# A Minibinder Against the Glycerol Uptake Operon Antiterminator

The binder covers a patch of helices and loops on the glycerol uptake operon antiterminator from Eubacteriales, where glutamates near the N-terminus lie beside nonpolar residues from the C-terminal region.

Target sequence: MESIIECLEANPIIAALPHTELLQQALHSSVNVVFLLSGSILTLQDIVNELKDRGKRVFVHIDLIDGLGKDLAAVDYLRYRIQVDGILSTKNNLLKYGKEIGLVTVQRLFLVDSRSFESGIKMVQSYDPDFVEVMPGIVPKAIAELKHKIPQPVIAGGMITSKQDIIQALGAGAVAVSTSKAELWEL

Starting 68-residue binder: SELKRLGRKLAAAPKSDRQATIEYLAKNGLARLDPDATFDEIIEAVRRIPKPTDRAAAMKFLRLLLEN

This is the structural model for those sequences.
């Protein structure tokens, strides 16, 4: 079984699903990795099973799933019942626990100002996620700086709406690019 | 080969595509090339990437850049 980093090296475009209307397009695309950025405990198992049956690696944003608590039990549920490949969360303790039990973890770092950027780097150093997603993903200088300052592979996400945005993010050193624009999943 | 095909596309592409490729290779630690490197020098640098997955990633970047 290929690692997540190997999957992204083969195809660096991640399908981000902010709602389920585009699930069929993601299923039929060439992307290897899918970020579920919405959902409900009522349907999550079926969606994840369908994606995995098509060979996709599935990440779930814990904070954005209706009916799912934001606690360690939710992480256990995603790991052992739903059997996702990885998780995203704004709660670093959930990411730390998820990594301990075998989930691949993505910490999001938001570009607000230089102070919050430096604080985010310190949190990455403390919690040691598997990946860092910088948001928005259309600031190549920030991508390059982050790649220099942390050992984790960097994902560029947010406001990625064109092929040129993808090229610029990869050119700056991102390992992958996350986009909700389904037309970009066909690249 | 696929790399020869991409080399021909790079040769026909705007100079900015060579520069984007040079920057990509440098930022990802895959090769360092002169800013004026020719398309042949760029393609040879990609061929010499020792790790196959890194070479595949570089080839995917070239396909994204050069194919519409």
């Amino acid at each position: 079984m290929e690692s997540i980093i190997e999957c992204l090296e083969a195809n660096p475009i991640i399908a981000a699903l902010p709602h389920t209307e585009l699930l069929q397009q993601a299923l039929h695309s060439s992307v290897n990795v899918v970020f579920l950025l919405s959902g409900s405990i009522l349907t999550l198992q079926d969606i994840v099973n369908e994606l995995k049956d098509r060979g996709k690696r599935v990440f779930v944003h814990i904070d954005l799933i209706d009916g799912l608590g934001k606690d360690l039990a939710a992480v256990d549920y995603l790991r052992y019942r739903i059997q996702v490949d990885g998780i995203l969360s704004t709660k670093n303790n959930l990411l730390k626990y998820g990594k301990e039990i075998g989930l691949v973890t993505v910490q999001r770092l938001f570009l607000v100002d230089s102070r919050s950027f430096e604080s985010g780097i310190k949190m990455v150093q403390s919690y040691d996620p598997d990946f860092v997603e910088v948001m928005p993903g259309i600031v190549p200088k920030a991508i390059a700086e982050l790649k220099h300052k942390i050992p984790q592979p960097v994902i560029a996400g947010g406001m990625i709406t064109s092929k040129q945005d993808i090229i610029q993010a990869l050119g700056a050193g991102a390992v992958a690019v996350s986009t909700s624009k389904a037309e970009l999943w066909e690249l | 080969s696929e790399l020869k095909r991409l080399g021909r596309k790079l040769a026909a592409a705007p100079k900015s595509d060579r520069q984007a490729t040079i920057e990509y290779l440098a930022k990802n630690g895959l090769a360092r090339l002169d800013p004026d490197a020719t398309f042949d020098e760029i393609i040879e640098a990609v061929r010499r990437i020792p790790k196959p997955t890194d070479r595949a990633a570089a080839m995917k970047f070239l396909r994204l850049l050069l194919e519409n």

All structures and outcomes here are model predictions, so experiments might show something different. Each round tests one binder substitution against the parent sequence, meaning the best design so far.

## Helix 4 at the target's glutamates

Q: Binder T53 hydrogen-bonds to target E9 and rests against it. What does T53D do?

A: Predicted affinity falls sharply, and no reliable binding geometry emerges. The aspartate probably repels target E9 and nearby E6.

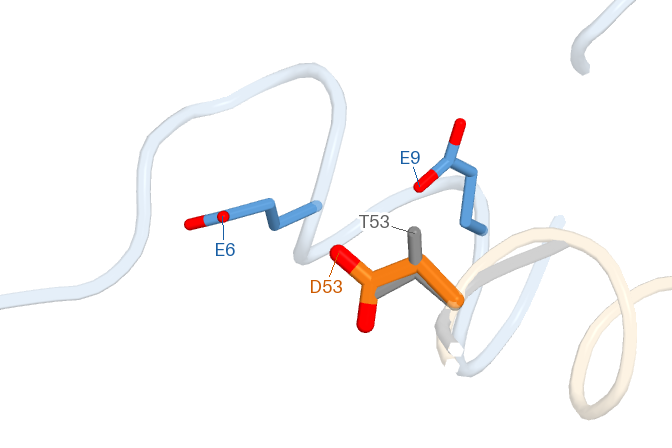
T53D overlaid on the parent's pose near target E6 and E9, with the old side chain gray, the new one orange and target residues blue. Throughout, dashed lines are the polar contacts of just the one model drawn; the description keeps to bonds found in a majority of the models.

Q: How does T53N fare, replacing the same threonine's contacts with target E9?

A: Predicted affinity is about level, and the parent keeps T53. Asparagine only grazes target E6 and E9, suggesting that a small, neutral polar residue can serve here without the hydrogen bond.

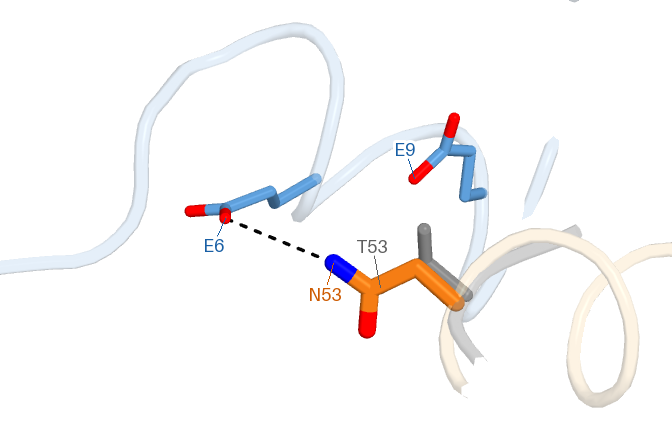
T53N beside target E6 and E9.

## Helix 2 around target L170 and G171

Q: Binder E23 makes only glancing contact with target G171. What follows from E23F?

A: The variant underperforms badly in silico and cannot be placed on the target with confidence. So slight an original contact does not explain the loss, though an aromatic ring may be ill-suited to this edge.

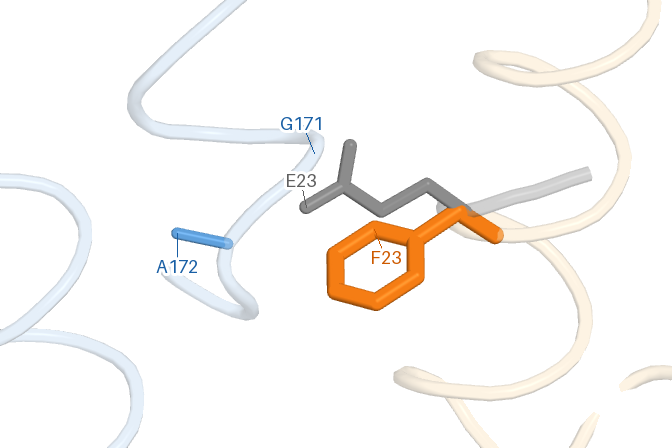
E23F near target G171 and A172.

Q: Binder Y24 lies against target L170 and G171. What is the effect of Y24Q?

A: It is predicted to destabilize the complex severely, leaving the bound arrangement uncertain. Flexible, polar glutamine probably cannot replace the broad ring that covers this surface.

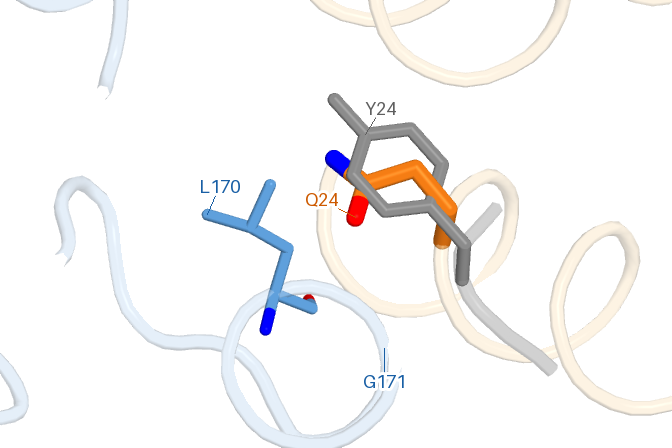
Y24Q overlaid on the parent's pose, with target L170 and G171.

Q: Binder N28 hydrogen-bonds to the backbone of target L170. How does N28H compare?

A: Predicted affinity rises sharply, and N28H joins the parent sequence. Histidine keeps the hydrogen bond and also settles against target G173. Glycine has no side chain, which likely lets the flat ring approach closely.

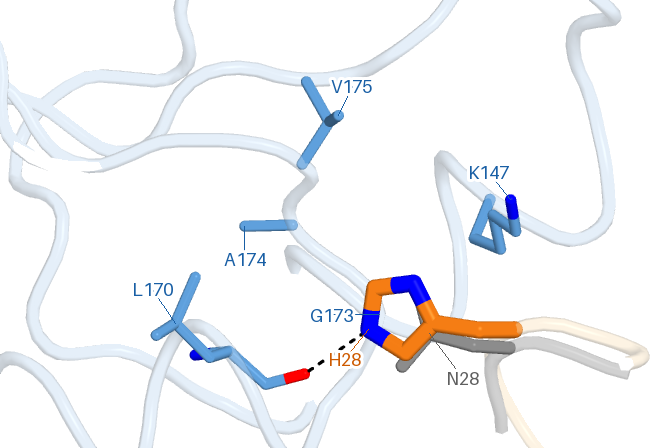
N28H among target K147, L170, G173, A174 and V175.

## Helix 1, outside the contact surface

Q: Binder K4 has no lasting contact with the target. What happens with K4D?

A: This variant outperforms the parent in silico, so K4D is carried forward. D4 has no lasting contact either, leaving the gain unexplained by the interface. A negative charge near a helix's N-terminus may help steady the binder's own fold.

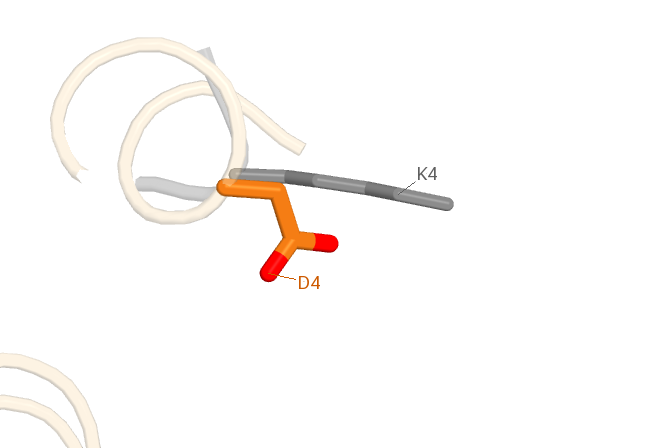
K4D, with no target residue close enough to draw.

## Helices 2 and 4 over the target's C-terminal region

Q: Binder L65, on helix 4, sits against target I167. What does L65W bring?

A: Predicted affinity falls steeply, and the modelled placement becomes unreliable. Tryptophan is probably too bulky for the space that leucine occupies.

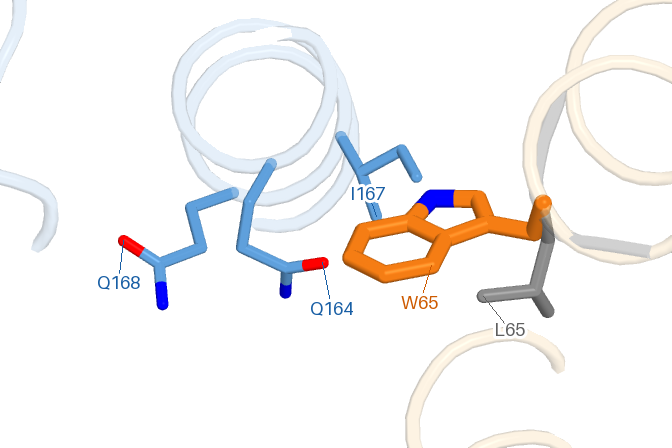
L65W overlaid on the parent's pose near target Q164, I167 and Q168.

Q: On helix 2, binder E23 brushes target G171. How does E23D perform?

A: It roughly matches the parent in silico and is not adopted. D23 still brushes target G171, while binder Y24 loses its packing there and binder K27 gains contact with target G173. Keeping an acidic side chain may be why this edge tolerates the change.

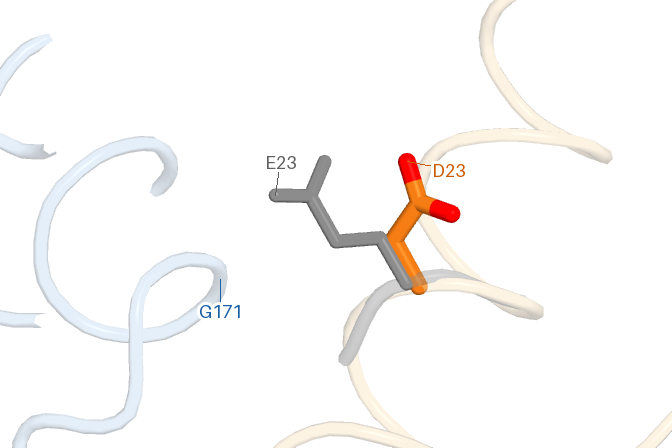
E23D next to target G171.

Q: Binder K27, also on helix 2, leans on target A172. What is the result of K27E?

A: The substitution is predicted to destabilize the complex. Yet E27 still touches target A172 and adds a backbone hydrogen bond with target K147 and a hydrogen bond to target H148. These contacts do not explain the loss, although stripping water from a carboxylate may cost more than the bonds repay.

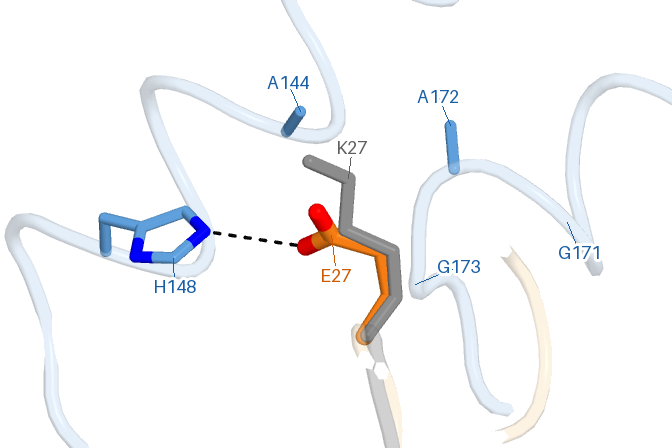
K27E with target A144, H148, G171, A172 and G173.

Q: Binder L64, on helix 4, contacts target L187 and forms a backbone hydrogen bond with target K163. What does L64D do?

A: There is a large fall in predicted affinity, with no dependable bound structure. A short, charged side chain likely sacrifices the hydrophobic contact and is costly to bury.

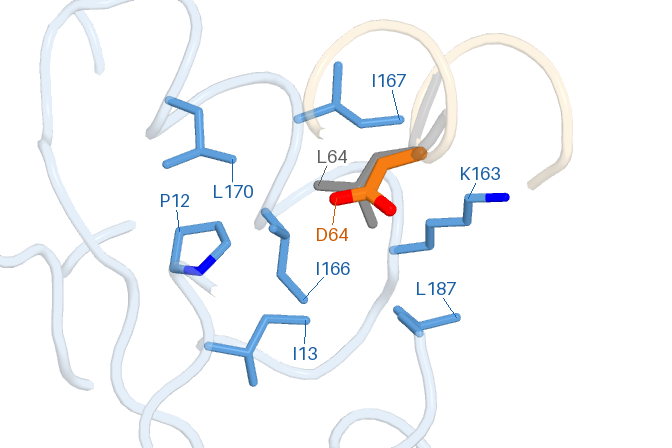
L64D overlaid on the parent's pose among target P12, I13, K163, I166, I167, L170 and L187.

## Along helix 4 and the binder's tail

Q: Binder A57 fits against target E9. How does A57T fare?

A: It underperforms by a wide margin in silico. T57 hardly reaches target E9, and binder T53 loses its hydrogen bond to that residue. Binder K60, L64 and L65 gain contacts with target N11, P12 and K163, respectively, suggesting that the branched side chain nudges the helix into a poorer position.

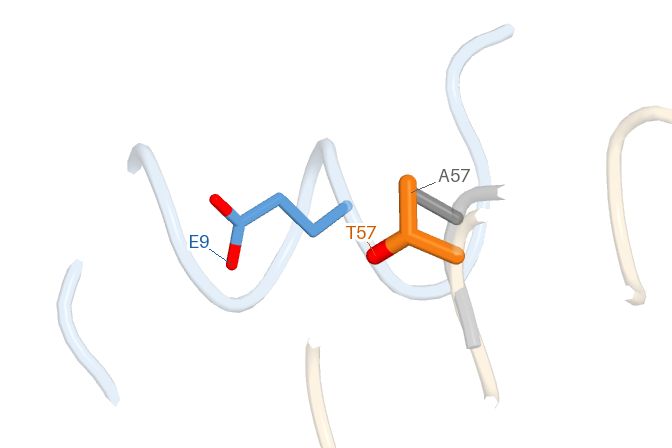
A57T facing target E9.

Q: Binder L65 meets target I167. What happens with its isomer, in L65I?

A: Predicted affinity falls, although I65 still meets the same residue. Isoleucine branches closer to the backbone, which may fit less snugly or suit the helix less well.

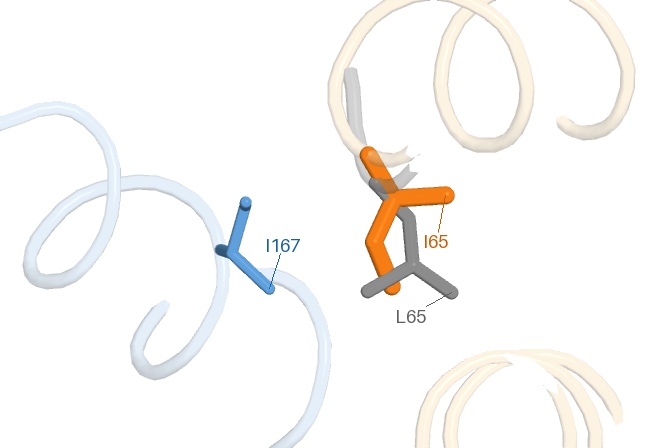
L65I against target I167.

Q: Binder N68, at the tip of the tail, lightly touches target K163. What comes of N68W?

A: It is predicted to destabilize the complex greatly. W68 spreads over target K163, I166, L184 and L187. Binder W68 and L65 gain backbone hydrogen bonds to target K163 as binder E67 loses its own, and binder E23 and K60 pack against target G171 and N11, respectively. The added contacts do not account for the outcome, but accommodating the ring may strain the tail.

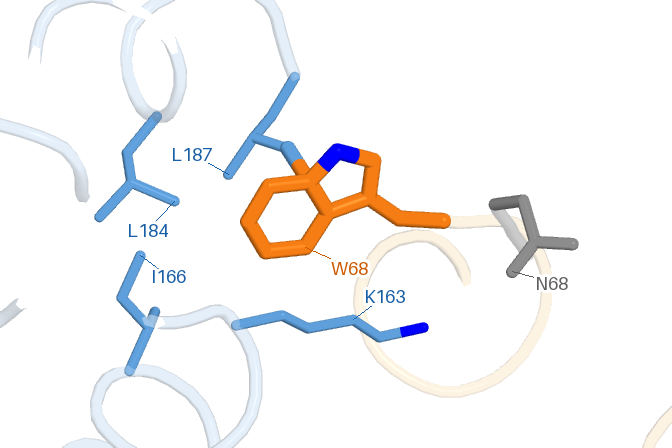
N68W with target K163, I166, L184 and L187.

Q: Binder D54, on helix 4, lies close to target E9, which is also negative. What does D54R change?

A: It is predicted to stabilize the complex and enters the parent sequence. R54 only skims target E9, but binder K51 now forms a salt bridge with target E6, which binder T53 also contacts. Relief of repulsion probably lets this end of the helix settle closer.

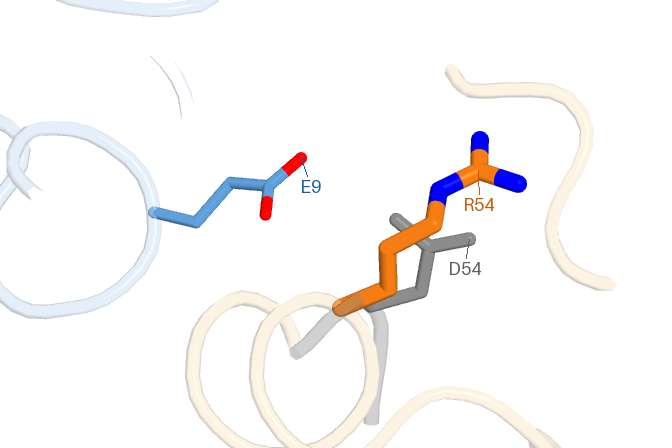
D54R near target E9.

Q: Binder A57 still rests on target E9. How does A57K compare with the updated parent?

A: It underperforms in silico. K57 contacts target E9 without forming a salt bridge. Binder K27 and K60 gain contacts with target K147 and N11, respectively, but binder K51 and T53 lose their hold on target E6, and T53's hydrogen bond to target E9 disappears. As with threonine, a residue larger than alanine seems to displace its neighbors.

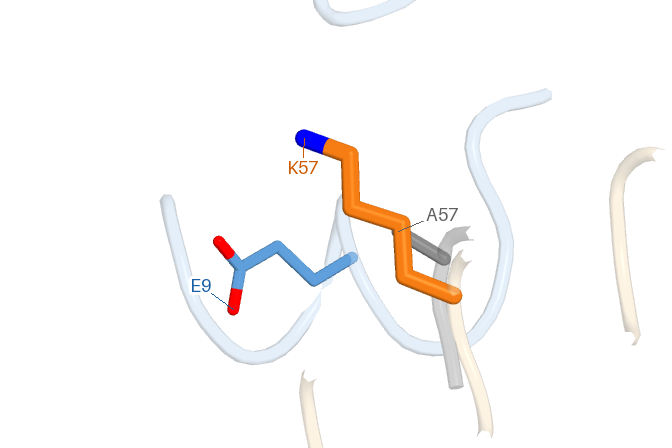
A57K beside target E9.

Q: Binder T53 now touches target E6 and E9, hydrogen-bonding to the latter. What is the effect of T53K?

A: Predicted affinity falls. K53 forms salt bridges with target E2 and E6, and binder R54 with target E9, but threonine's hydrogen bond and binder K51's bridge to target E6 are gone. The long lysine may compete with K51 at a site better suited to a small, neutral residue.

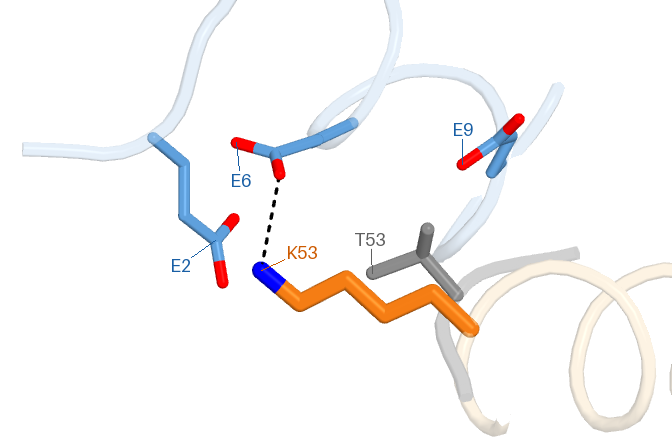
T53K with target E2, E6 and E9.

Q: Binder N68 has only marginal contact with target K163. What does N68T do?

A: Predicted affinity is essentially unchanged, and N68 stays. Threonine's contact is just as marginal, so a small polar residue here probably contributes little.

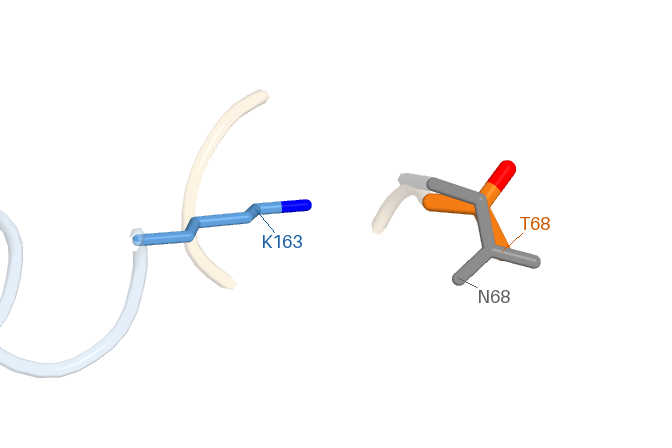
N68T near target K163.

## The whole interface

The best design overall is K4D+N28H+D54R, which far outperforms the start in silico and has a confidently predicted interface.

Final sequence: SELDRLGRKLAAAPKSDRQATIEYLAKHGLARLDPDATFDEIIEAVRRIPKPTRRAAAMKFLRLLLEN

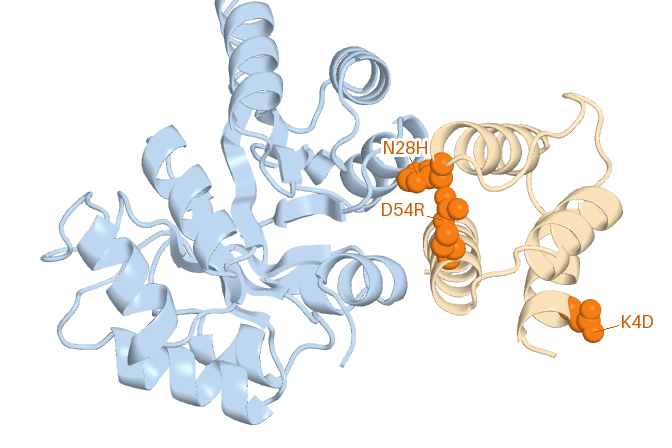
The final complex, with the target pale blue, the binder pale orange and the side chains of K4D+N28H+D54R as orange spheres.

On helix 2, the predictions favor rings: Y24 against target L170, and H28 bonding to that residue's backbone while covering target G173. Lysine is preferred to glutamate at binder position 27, and either acidic residue to phenylalanine at 23.

On helix 4, they favor leucine at 64, against target L187, and at 65, against target I167. Aspartate at 64 and tryptophan or isoleucine at 65 are best avoided. Binder K60, F61 and E67 also carry modelled contacts, though no round varies them.

Opposite target E6 and E9, the favored arrangement is a small, neutral polar residue at binder position 53, arginine at 54 and alanine at 57, with K51 supplying the salt bridge. Outside the main contacts, aspartate is favored at position 4 and a small polar residue at 68. Overall, the predictions disfavor acids facing the target's glutamates, as well as larger side chains that add contacts while disrupting existing ones.